# Reading a nanobody interface with a CoA-binding protein

The target is a CoA-binding protein from Bacteroidota, or possibly one domain of it.

Target sequence: MRESKRTLVIGATPKPERYAYMATEMLHDFGHEVIPYGIKKGAIGEFTILNEWPTDDNFDTITLYINPNIQENFYDRILALKPNRIIFNPGTENLVLTKMAQSQNIVTLEACTLVLLRTNQY

Starting nanobody: EVQLLESGGGEVQPGGSLRLSCAASGFTISEYFMHWYRQAPGKQREWVSTISLRGGTYYAESVKGRFTISRDNAKNTLYLQMSSLRAEDTAVYYCARPDDSSPDNNVWGQGTLVTVKP

The target's site includes loop residues P16, E17, R18 and P90, and helical residues Y19, Y21, M22, E25, M26, D29, F30, V115 and R118. Numbering is sequential along each chain, with no antibody scheme.

Nothing here is measured: structures and outcomes alike come from a prediction model. Each step alters the best design so far, called the parent.

## Y to D at position 32

The binder's Y32, in CDR1, lies against target R118 and hydrogen-bonds to it. Is aspartate here enhancing, neutral or detrimental?

Strongly detrimental, in the prediction. No reliable pose emerges, which suggests that an opposite charge cannot replace the ring's reach and surface.

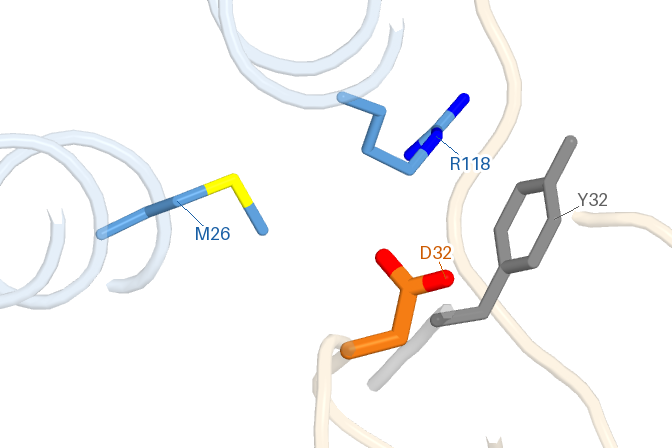
Y to D at position 32, with the old side chain gray, the new one orange, and target M26 and R118 blue. These views use one predicted model apiece and draw its polar contacts as dashes; the text follows the consensus of the predictions, so the two can differ.

## D to I at position 100, P to V at position 103

In CDR3, D100 touches target V115 and forms a salt bridge with R118, while P103 meets target Y19 and P90. Does this variant bind better or worse?

Much worse, as modelled, with no dependable placement. Losing the salt bridge or proline's stiffness could be responsible; this step cannot separate them.

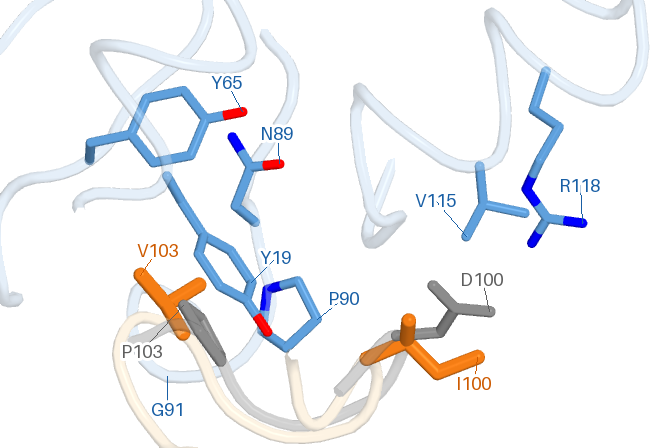
D to I at position 100 and P to V at position 103, near target Y19, P90, V115 and R118.

## F to Y at position 33

F33 in CDR1 rests on target M22. Is tyrosine likely to reinforce the interaction?

Yes, the predicted gain is large, and this becomes the parent. Y33 keeps M22, adds target M26 and hydrogen-bonds to E25. Its hydroxyl probably supplies a polar anchor while the ring covers the methionines.

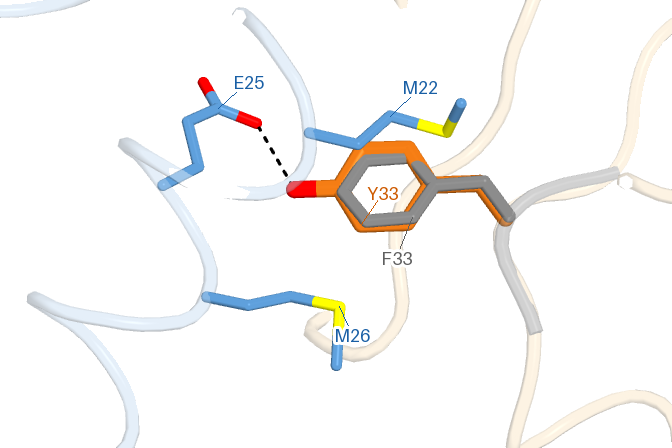
F to Y at position 33, with target M22, E25 and M26.

## R to K at position 54, P to W at position 103

R54 in CDR2 forms a salt bridge with target D29, and CDR3's P103 sits on target Y19 and P90. Do lysine and tryptophan improve binding?

No, computed binding stays about the same, and the parent is kept. K54 touches D29 without the bridge. W103 adds target Y65, G91 and T92 and hydrogen-bonds to P90's backbone, while binder S102 gains a backbone hydrogen bond to Y19. Gains and losses may cancel.

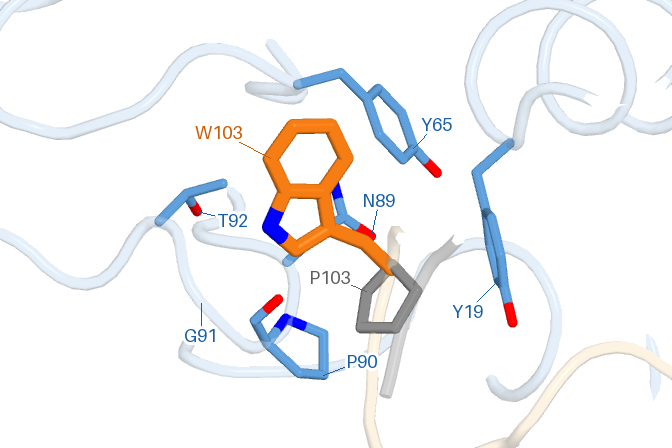
P to W at position 103, among target Y19, Y65, P90, G91 and T92.

## P to I at position 98

P98 in CDR3 nestles against target Y19 and M22. Would the isoleucine variant bind more weakly or more strongly?

Far more weakly, the model predicts, and its pose is uncertain. Proline may hold the loop in shape, or the branched replacement may fit poorly.

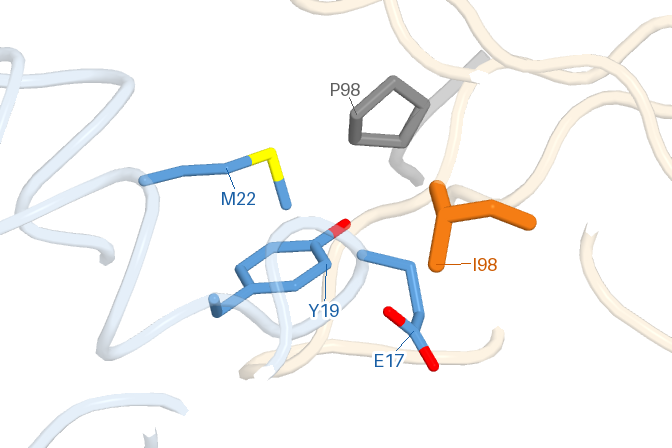
P to I at position 98, laid onto the parent's pose beside target E17, Y19 and M22.

## Y to M at position 32, L to W at position 53

Binder Y32 hydrogen-bonds to target R118, and L53 in CDR2 touches target M26 and F30. Do these substitutions reduce affinity?

No, predicted affinity is roughly unchanged, and the parent stays. M32 still lies against R118 but loses the hydrogen bond, while W53 adds one to target D29, perhaps compensating. Elsewhere, binder R97 approaches the like-charged R118, and binder P103 trades target Y19 for G91.

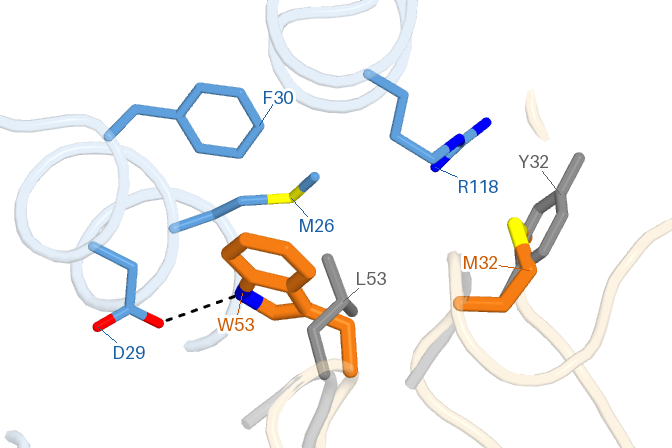
Y to M at position 32 and L to W at position 53, with target M26, D29, F30 and R118.

## Y to H at position 33

Binder Y33 covers target M22 and M26 and bonds to E25. Is histidine enhancing, neutral or detrimental?

Severely detrimental in the model, which finds no trustworthy pose. Histidine's smaller, more polar ring probably cannot both cover the methionines and reach E25.

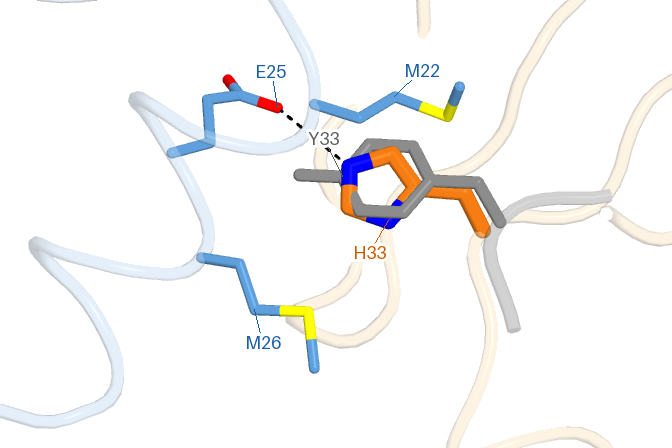
Y to H at position 33, with target M22, E25 and M26.

## Y to D at position 32, alongside Y33

Binder Y32 still leans on target R118 and bonds to it. With tyrosine now next door, does the aspartate variant bind better or worse?

Predicted binding again drops steeply, leaving the pose unresolved. Y33 apparently cannot make up for the loss.

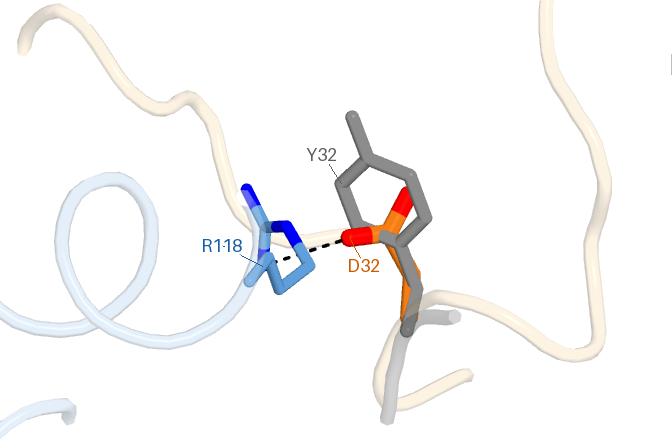
Y to D at position 32, beside target R118.

## D to L at position 104

D104 in CDR3 forms a salt bridge with target R18, touches Y19 and hydrogen-bonds to its backbone. Is leucine likely to reinforce the interaction?

No, it is predicted to undermine it badly. L104 only grazes Y19. Leucine is similar in shape but nonpolar, so the lost polar contacts are the likely cause.

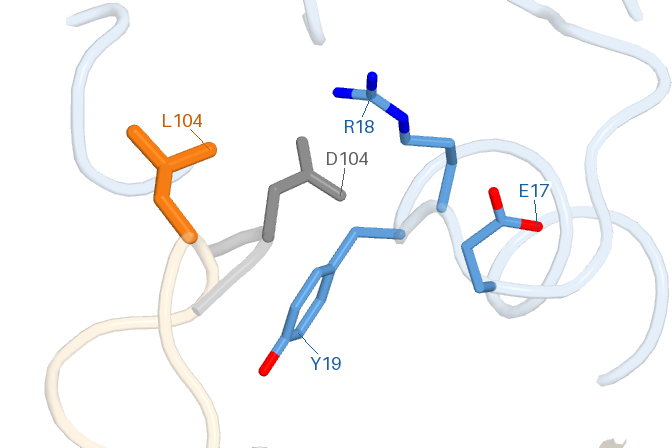
D to L at position 104, with target E17, R18 and Y19.

## Y to R at position 33

Binder Y33 spans target M22, M26 and the acidic E25. Does arginine make the nanobody bind better?

No, modelled binding is much worse, with no settled pose. Arginine could in principle pair with E25, but a flexible, charged chain seems a poor substitute for a ring against methionines.

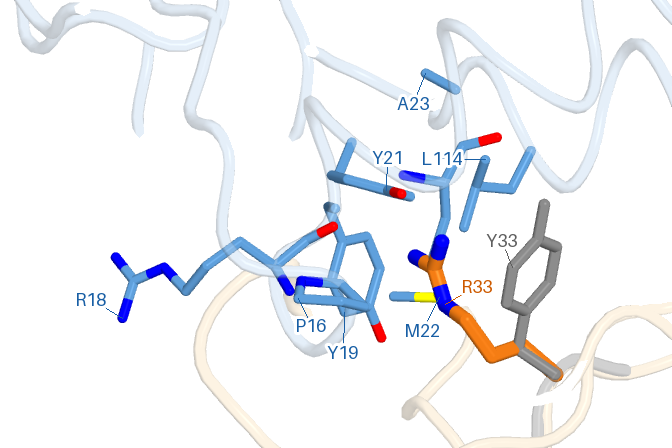
Y to R at position 33, laid onto the parent's pose near target Y19, Y21 and M22.

## E to Q at position 31, Y to I at position 33

In CDR1, E31 just brushes target R118, while Y33 engages target M22, E25 and M26. Would this variant be weaker or stronger?

Much weaker, by prediction, and it cannot be placed reliably. Losing tyrosine's ring and hydroxyl is a plausible cause, though neither substitution is tested alone.

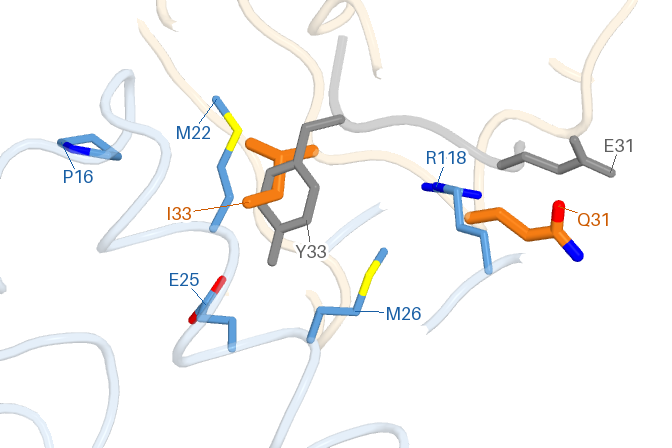
E to Q at position 31 and Y to I at position 33, with target M22, E25, M26 and R118.

## R to S at position 54

Binder R54 pairs its charge with target D29. Does serine reduce affinity?

No, computed affinity stays about level, and the parent remains. S54 hardly reaches D29, while binder Y58 gains packing against target E25. The salt bridge appears dispensable.

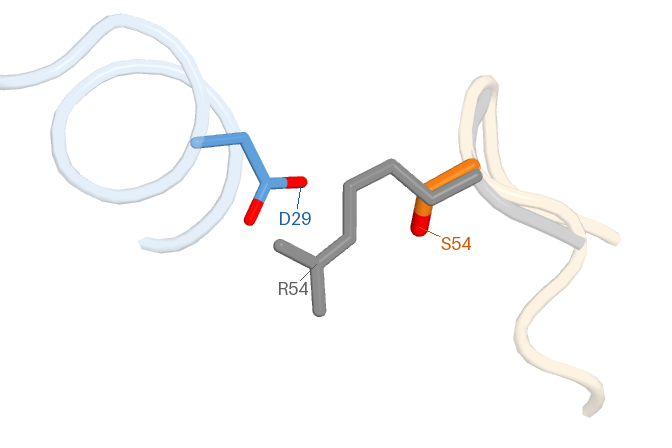
R to S at position 54, beside target D29.

## N to G at position 105

N105 in CDR3 hydrogen-bonds through its backbone to target Y19. Is glycine enhancing, neutral or detrimental?

Enhancing, the model predicts, and the substitution is carried forward. G105 keeps that bond, while binder P103 loses its packing against Y19. The contacts do not explain the gain; glycine may let the loop bend more easily.

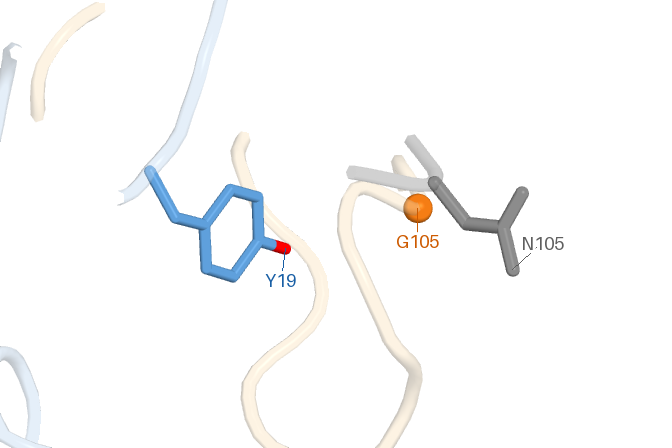
N to G at position 105, beside target Y19.

## S to G at position 102

S102 in CDR3 only skims target Y19 and P90. Does the glycine variant bind better or worse?

Neither: predicted binding is about the same, so the parent stands. G102 makes equally faint contact, suggesting that serine's side chain contributes little.

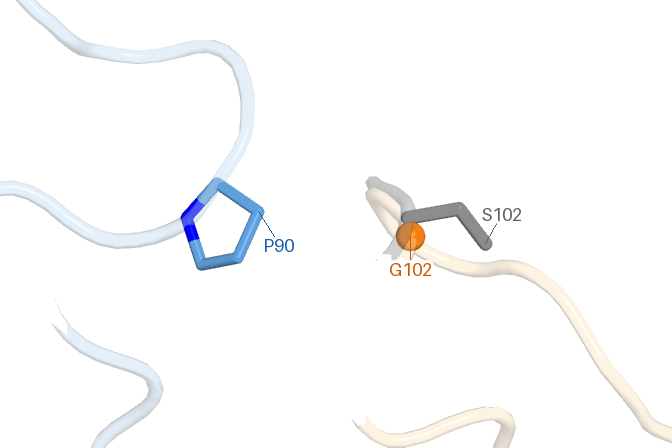
S to G at position 102, beside target P90.

## Y to V at position 33, H to W at position 35

In CDR1, Y33 contacts target M22, E25 and M26, and H35 rests against target E17. Are valine and tryptophan likely to reinforce the interaction?

No, they are expected to weaken it greatly, and no convincing pose results. Losing tyrosine, crowding by tryptophan, or both could be responsible.

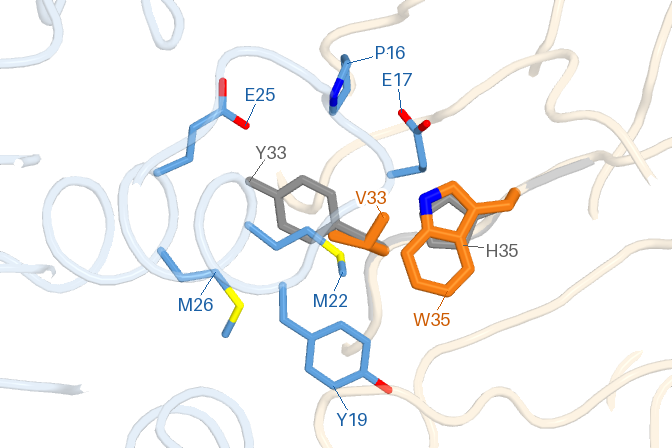
Y to V at position 33 and H to W at position 35, laid onto the parent's pose near target E17, M22, E25 and M26.

## E to L at position 31, S to G at position 102

Binder E31 scarcely meets target R118, and binder S102 lightly touches target Y19 and P90. Does this pair improve binding?

Yes, predicted binding goes up, and both substitutions are kept. L31 settles against R118, while G102 remains marginal. Since glycine alone changes little, leucine probably brings the gain, perhaps by covering arginine's hydrocarbon stretch.

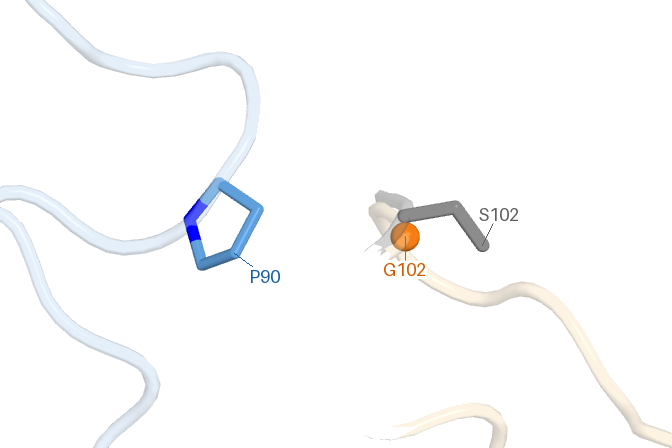
S to G at position 102, with target P90.

## What this target wants

The best design combines E to L at position 31, F to Y at position 33, S to G at position 102 and N to G at position 105. It is predicted to bind far better than the start, with a confidently modelled interface.

Final sequence: EVQLLESGGGEVQPGGSLRLSCAASGFTISLYYMHWYRQAPGKQREWVSTISLRGGTYYAESVKGRFTISRDNAKNTLYLQMSSLRAEDTAVYYCARPDDSGPDGNVWGQGTLVTVKP

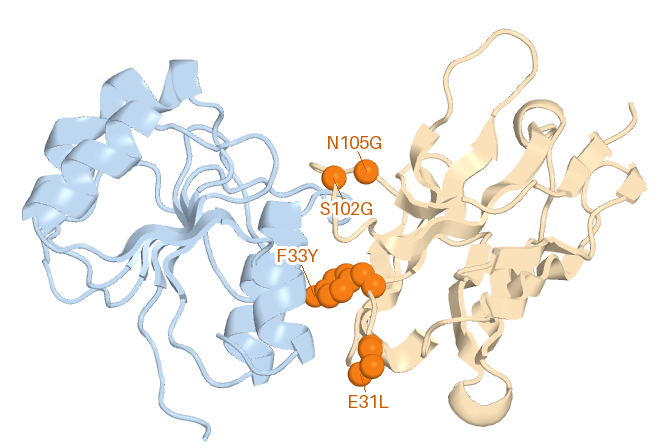
The final complex, with the target pale blue, the binder pale orange and the side chains that differ from the start as orange spheres.

The predictions favor tyrosine at binder position 33, joining a ring on target M22 and M26 to a hydrogen bond with E25. Around target R118, they favor the binder's nonpolar L31 and aromatic Y32, with acidic D100 retained. Near target R18 and Y19, they favor a CDR3 with rigid P98, acidic D104 and flexible G105. Binder H35, W47 and Y58 cover the target's P16 and E17 region, and L53 meets M26 and F30, though none is varied alone.

Binder positions 54 and 102 look tolerant, and the paired substitutions placing tryptophan at 53 or 103 add contacts without predicted benefit. The predictions argue against aspartate at 32, histidine or arginine at 33, isoleucine at 98 and leucine at 104. Branched aliphatic residues at 33, 100 and 103 also look risky, although that evidence comes only from paired substitutions.